Designing a minibinder against a ketosteroid isomerase

The target, a ketosteroid isomerase from Alphaproteobacteria: MSPAENKRLIQQAFTGIAQGDGRQFVELLHDDFTMTITGEYSWSQTFCGKASVMKDLWVYVAELCPGPRKTIPSLILADEDWVIVEGRGEMTTRAGDPYNNHYLLMYRFADGKIVEMKEYQDSAMCERICGPYPLDRTTRETDHYS

The starting design, a 64-residue minibinder: SKSVEERIEEFVEKVLEAYENGQEDEIDDDELLKLLYILLFSDNSGSYLEIIEMIIDILDKRKK

Computed backbone of the complex, before any changes:
Amino acid sequence: MSPAENKRLIQQAFTGIAQGDGRQFVELLHDDFTMTITGEYSWSQTFCGKASVMKDLWVYVAELCPGPRKTIPSLILADEDWVIVEGRGEMTTRAGDPYNNHYLLMYRFADGKIVEMKEYQDSAMCERICGPYPLDRTTRETDHYS
Amino acid sequence: SKSVEERIEEFVEKVLEAYENGQEDEIDDDELLKLLYILLFSDNSGSYLEIIEMIIDILDKRKK
Repeated sequence: MSPAENKRLIQQAFTGIAQGDGRQFVELLHDDFTMTITGEYSWSQTFCGKASVMKDLWVYVAELCPGPRKTIPSLILADEDWVIVEGRGEMTTRAGDPYNNHYLLMYRFADGKIVEMKEYQDSAMCERICGPYPLDRTTRETDHYS
Repeated sequence: SKSVEERIEEFVEKVLEAYENGQEDEIDDDELLKLLYILLFSDNSGSYLEIIEMIIDILDKRKK
């Protein structure tokens, strides 16, 4: 599909999410898509597949920030198979503190489906407000040499 | 016409009733996954965390 068509699909998905309707976004996700939180902090890892992204990341974020979780796009660009969304988060922690991170979200399309997603954000804000990701045991599994 | 929230609650009630009656196997993976995503992107997703976890548990058991 063309970059313009991919961009239109992302615009439609974000419009739905803003109205509390994630159906269009979910229909874009390939079952085996990967999502990478970039960087080298406790949240940085690649989640493989819809079920893992839901269970290991998005549900956990919903537990930390149980109210509405919005990303307000300011710029949407598309080139080749990629759509890039710059935006701000709008959510509130369980303790009532605002958590409004700065995002650059990258979506790679194949045959009208998102097969890869990458999230760039302010890692210092994430660690300070959300705390470390609790499953940072990946490092410990690679470190358990006797 | 039904609001998005009313449609969500109807779907939740369907799944809960099936679960209480031991009939959750009658709801296919695609329906459960759609509900899971709808709940997570809902403005009221925090009110659905227990149901979200139940759906994940159902889907995880089916992967075996």

The site spans two helical stretches of the target, I17 to V26 and K50 to A62, and the segment from P66 to K70. Nonpolar side chains such as F25, V26, M54, W58 and V59 lie among the positively charged R23, K50, K55, R69 and K70. The binder meets them with its second and third helices and the loop between.

All structures and effects here come from computation, with nothing measured by experiment. Each mutant is made from, and compared with, the working design, the best one so far.

What does L40Y, in the binder's second helix, do?

Result: It is predicted to boost binding greatly and becomes the working design. L40 lay against the target's M54, W58 and V59, with a backbone hydrogen bond to R69. Y40 gives up V59 and that bond but keeps M54 and W58 and reaches A62 and R69, so the broad ring probably fills this surface better. Nearby, binder D43 switches its salt bridge from target K70 to R69, and binder S42 gains a hydrogen bond to the backbone of target G22.

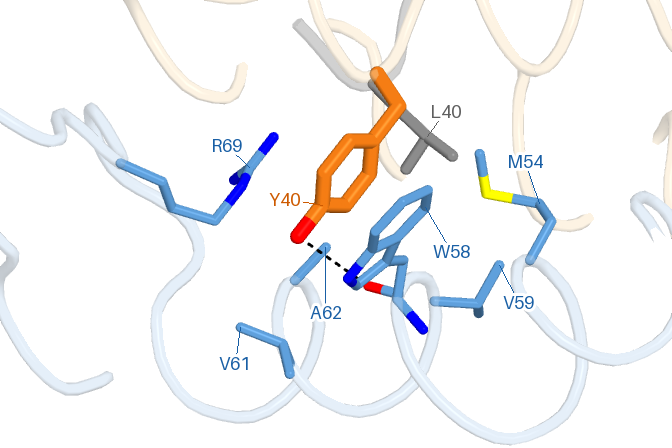
L40Y beside target M54, W58, A62 and R69, with the old side chain gray, the new one orange and target residues blue. In every panel, a dashed line is a polar contact in that particular model; a bond that most other predictions lack is treated as absent in the text.

How does Y37R in the second helix fare with N44Y in the following loop?

Result: Predicted affinity is far lower, and the mutant cannot be placed reliably on the target. Binder Y37 covered the target's V26, L29, K50, M54 and W58, whereas N44 only grazed the surface. Putting a positive charge on that largely nonpolar patch, beside K50, is the likelier cause, though the mutations are not separated.

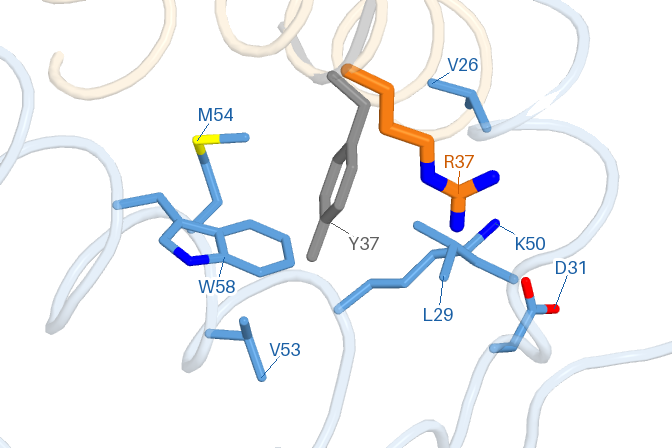
Y37R laid onto the earlier design's pose, near target V26, K50, M54 and W58.

What happens when F41W enlarges a ring in the second helix?

Result: Predicted binding is essentially unchanged, and F41 stays. Tryptophan touches the same target residues as phenylalanine, I17, F25 and W58. The pocket appears to accept the larger ring without rewarding it.

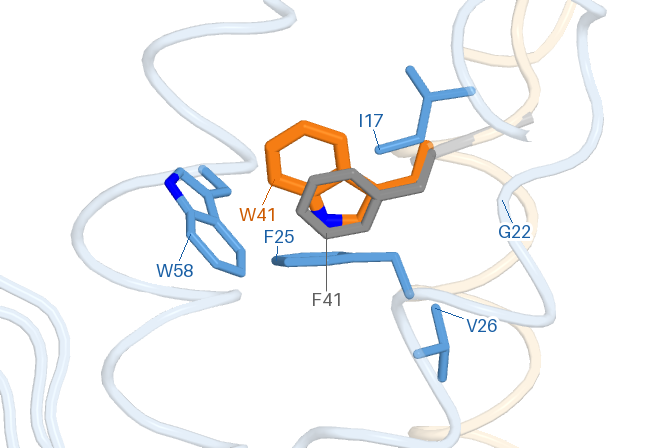
F41W among target I17, F25 and W58.

What follows from D43E in the loop and K63R at the binder's tail?

Result: The mutant underperforms in silico. Binder D43 paired with target R69, but the longer E43 loses that salt bridge and only skims the surface around target G20. Binder K63 had no lasting contact, while R63 sits near the target's positive K55 and R140. The lost pairing and the added repulsion could both contribute.

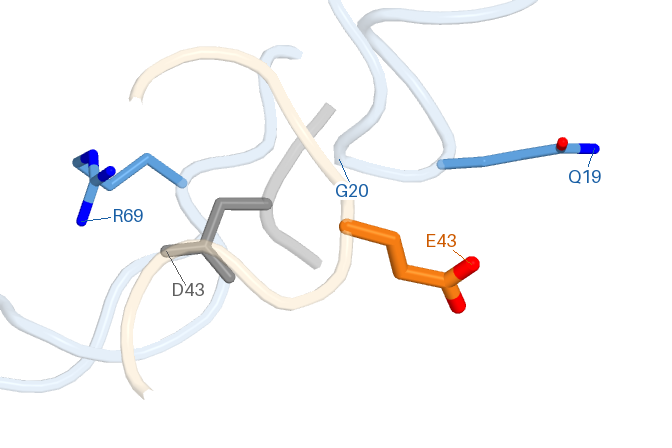
D43E near target Q19, G20 and R69.

How does Y40I do alongside L49R and I52E in the third helix?

Result: It scores far below the working design. Binder I40 holds on to target M54 but loses the ring's packing with W58, A62 and R69. Binder L49 rested on target A62 and E63, whereas R49 approaches the like-charged target R94. At binder position 52, a faint touch on target V59 disappears. Losing the ring probably matters, but repulsion may share the blame.

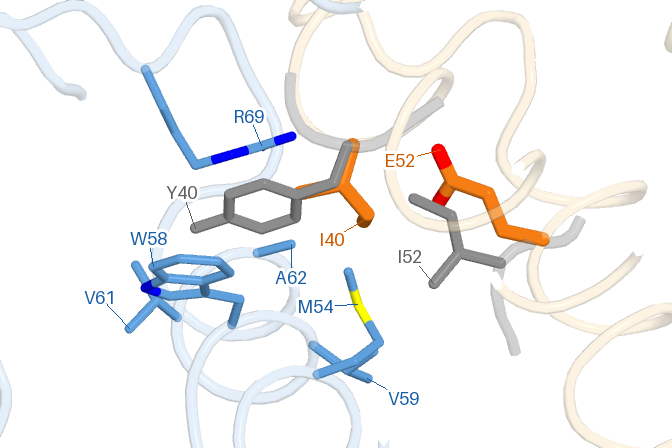
Y40I and I52E with target M54, W58, V59, A62 and R69.

What is the effect of Y40F with S45N, at the start of the third helix?

Result: The mutant scores level with the working design and is not kept. Binder F40 lies on target M54, W58 and V59, while N45, like the serine, only brushes target G67 and P68. This suggests that the ring at position 40 matters more than its hydroxyl.

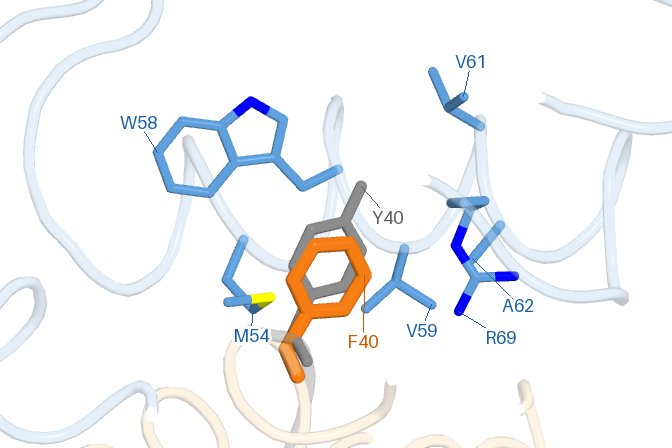
Y40F beside target M54, W58, V59 and A62.

What do L33K in the second helix and I56L in the third do together?

Result: They are predicted to diminish binding sharply. Binder L33 rested on target K50 and A51, and K33 finds no stable partner, plausibly because a lysine is unwelcome beside K50. Binder L56 keeps target K55 but trades V59 for M54. The D43 salt bridge to target R69 also goes, so the cause may be shared.

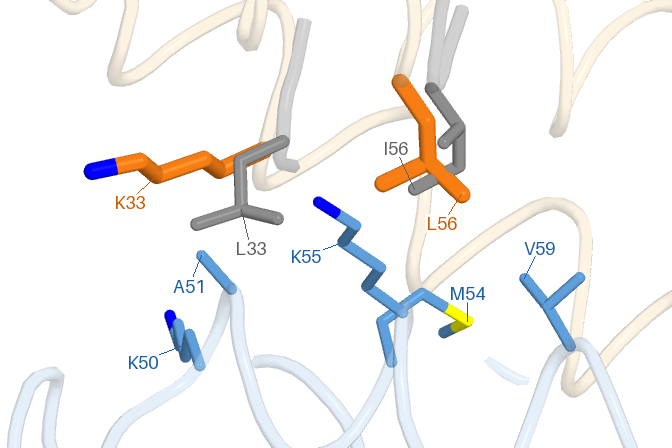
I56L and L33K with target K50, A51, M54, K55 and V59.

What comes of combining L33F, D43E and L49Q?

Result: Predicted affinity is much lower. Binder F33 keeps target A51 but loses K50, and E43 again fails to pair with target R69. The polar Q49 hardly reaches target A62 and E63, where leucine made good contact. Several modest losses seem to add up.

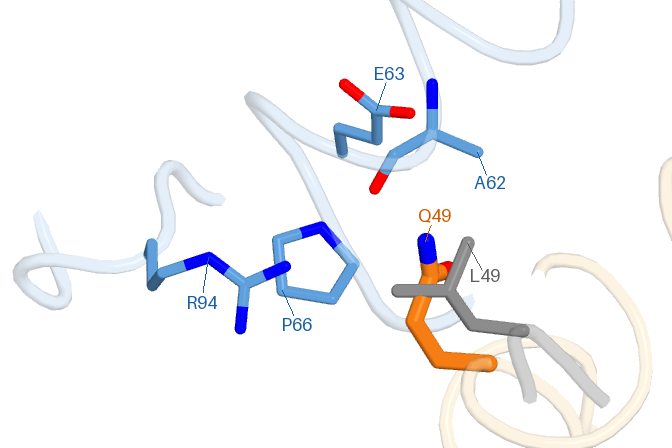
L49Q near target A62, E63, P66 and R94.

How do D43S, I52L and K63R compare with the working design?

Result: They score below it. Binder S43 has no charge to offer target R69, and binder R63 again lies near target K55. Position 52 merely shifts a light touch from target V59 to A62. Binder S45 gains hydrogen bonds to target G67 and R69, apparently too little to offset the less favorable charges.

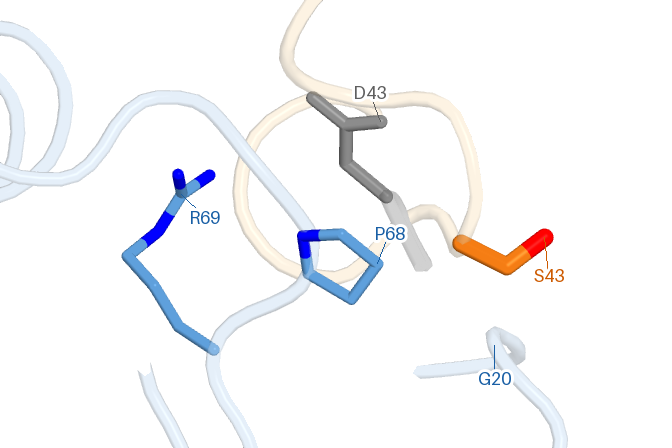
D43S near target G20, P68 and R69.

What does Y37L do by itself?

Result: Predicted affinity is about the same, and Y37 stays. Leucine loses target L29 and the tyrosine's hydrogen bond to the backbone of K50, yet still covers V26, K50, M54 and W58. Taken with the arginine mutant, this suggests that position 37 needs nonpolar bulk more than a ring or hydrogen bond.

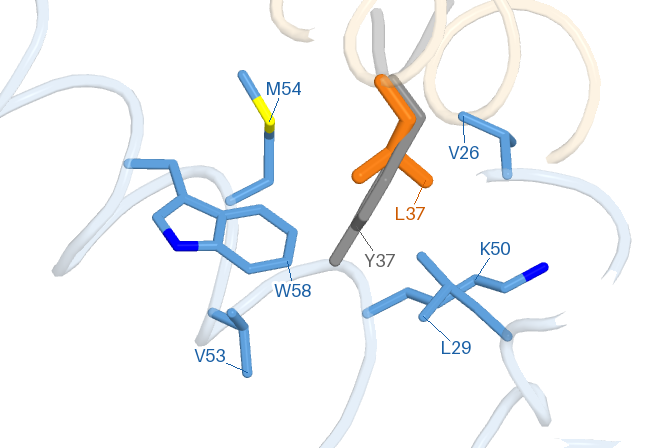
Y37L against target V26, K50, M54 and W58.

What happens with L33F plus N44W and G46I, around the start of the third helix?

Result: The combination is predicted to diminish binding. This time binder F33 keeps both target K50 and A51. Binder N44 and G46 lightly touched the target's loops, but W44 only grazes G20 and I46 makes no lasting contact. The added bulk finds nothing to hold and may strain the binder's turn, an effect the contacts cannot show.

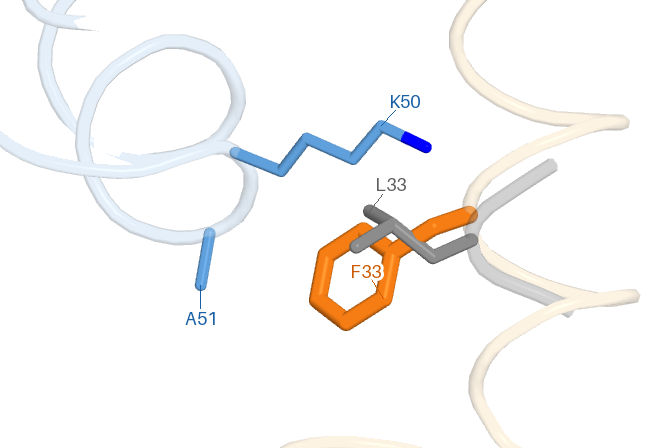
L33F beside target K50 and A51.

How do N44M, G46Y and I56D fare?

Result: The mutant underperforms in silico. Neither binder M44 nor Y46 engages the target. Binder I56 lay against target K55 and V59, while D56 scarcely touches K55 and forms no salt bridge despite its charge. Binder Y40 also loses target M54, and L49 loses A62, so weaker nonpolar packing is a plausible cause.

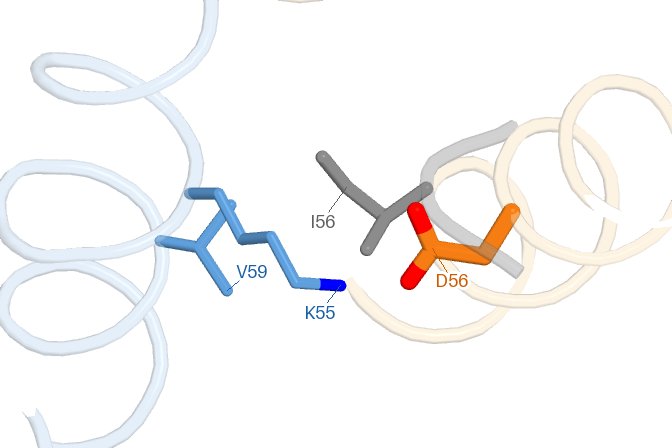
I56D near target K55 and V59.

What is the effect of E20K, in the first helix, with D43H and S45H?

Result: Predicted binding hardly moves, and none of these is carried forward. Binder position 20 stays out of contact. H43 gives up the salt bridge to target R69 for hydrogen bonds to the backbone of A18 and G20. H45, replacing a serine that only brushed the target, nestles against P66, G67 and R69 and hydrogen bonds to P66 and R69. These gains may just balance the losses, which include binder I38 on target V26 and L49 on A62.

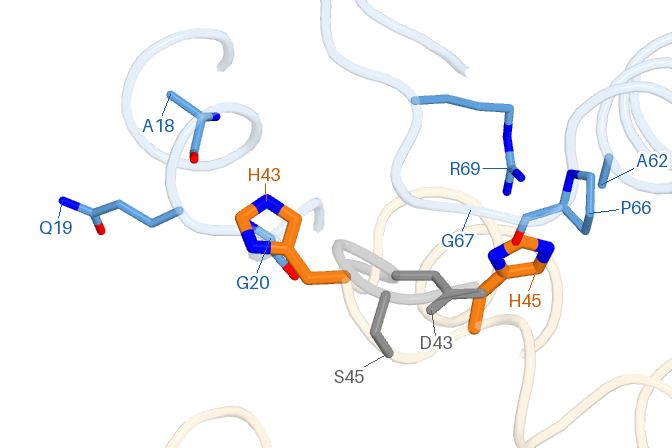
D43H and S45H with target A18, G20, P66, G67 and R69.

What does L33K do when paired with L49F?

Result: The mutant scores far below the working design, and no dependable bound arrangement emerges. The binder's leucines had touched target K50 and A51, and A62 and E63, respectively. Both mutants carrying L33K fare badly, which points to the lysine, but the larger F49 may also fit poorly.

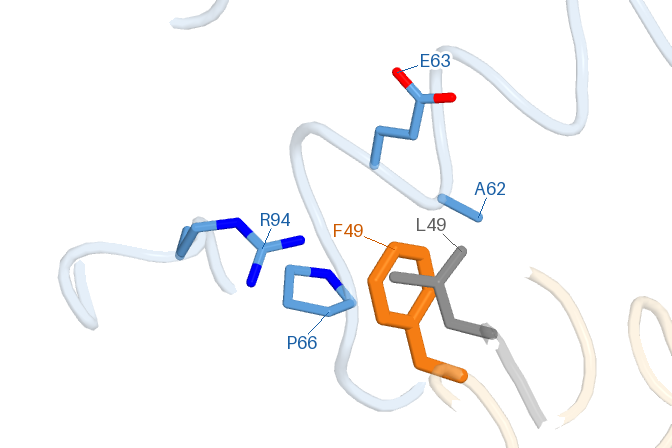
L49F near target A62, E63, P66 and R94.

What follows from E53Q in the third helix and K63E at the tail?

Result: Predicted affinity is higher, and this becomes the working design. Binder E53 sat near the target's E63, negative against negative, and the neutral Q53 hydrogen bonds to it instead. The binder's own new E63 forms a salt bridge with target K55, where lysine had no stable contact and arginine met a like charge. Both mutations improve the charge match, so neither can take sole credit.

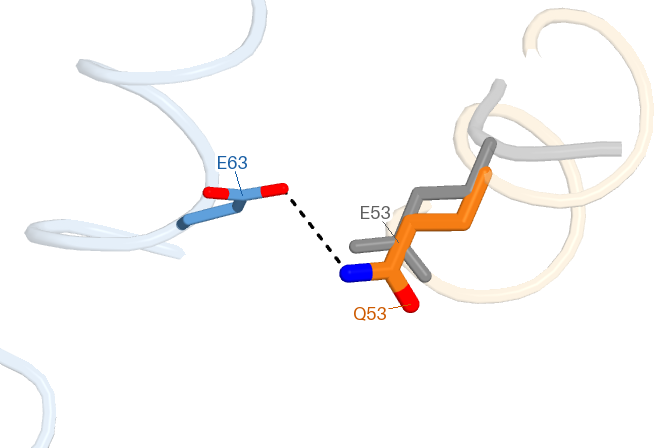
E53Q beside the target's E63.

How do L33E and F41H in the second helix do with S47D in the third?

Result: They are predicted to diminish binding severely, leaving the binder's position uncertain. Binder L33 had lain on target K50, A51 and M54, and F41 on I17, F25 and W58, while S47 had no regular contact. Polar replacements at these packing positions are the likely cause. The pocket that accepted tryptophan may be too nonpolar for histidine.

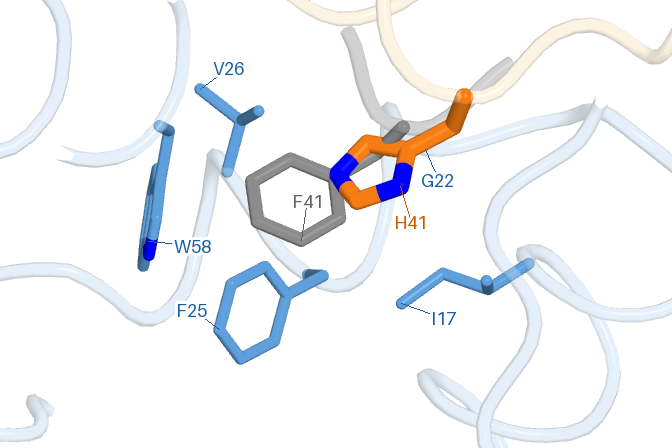
F41H among target I17, F25 and W58.

What comes of K34Q and I38L in the second helix together with S45H?

Result: The mutant outperforms the working design in silico and replaces it. Binder Q34 loses the lysine's salt bridge to target E27, L38 keeps target R23 but loses V26, and H45 only grazes target A62, P66 and R69. Elsewhere, binder K2 gains a backbone hydrogen bond to target R23 and F41 regains G22, while D43 loses its pairing with R69. These mixed contacts do not explain the gain.

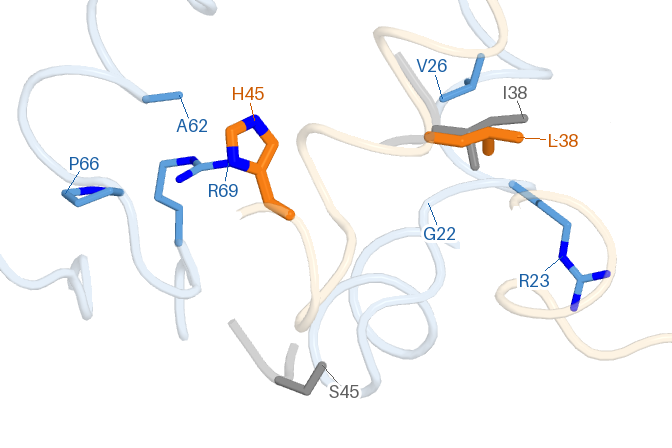
I38L and S45H with target R23, V26, A62, P66 and R69.

The best design overall carries K34Q, I38L, L40Y, S45H, E53Q and K63E. It scores far above the start, and its interface is predicted with confidence.

Its sequence: SKSVEERIEEFVEKVLEAYENGQEDEIDDDELLQLLYLLYFSDNHGSYLEIIQMIIDILDKREK

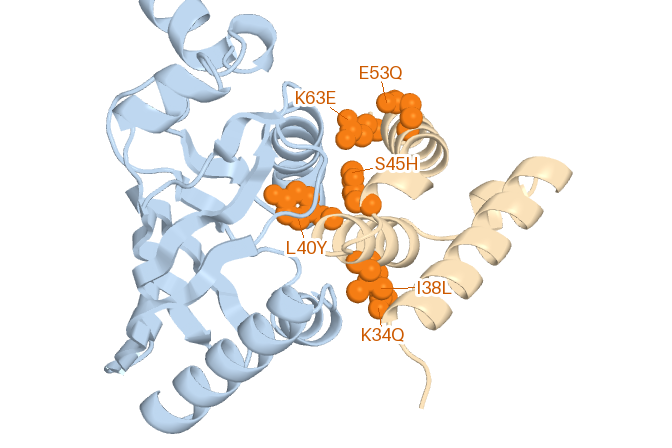
The final complex, with the target pale blue, the binder pale orange and side chains that differ from the start as orange spheres.

The predictions favor a nonpolar face on the binder's second helix. Position 40 does best with an aromatic ring against target W58, and tyrosine there is the only gain traced to a single mutation. Position 41 takes phenylalanine or tryptophan against target I17, F25 and W58, and position 37 takes tyrosine or leucine over V26, M54 and W58. Leucine at 33 and 49 and isoleucine at 56 look worth keeping, although they were only ever changed along with other positions.

Around this core, the predictions favor matching the target's charges, with acidic binder residues at 60 and 63 facing K55 and a neutral hydrogen bonder at 53 near target E63. Aspartate at 43 can pair with target R69 or, as in the final design, K70, and histidine is tolerated there alongside H45. The changes to avoid, judging from mutants with several mutations each, are charged or polar side chains on the nonpolar face, arginine near target K55 or R94, and bulky residues at binder positions 44 and 46.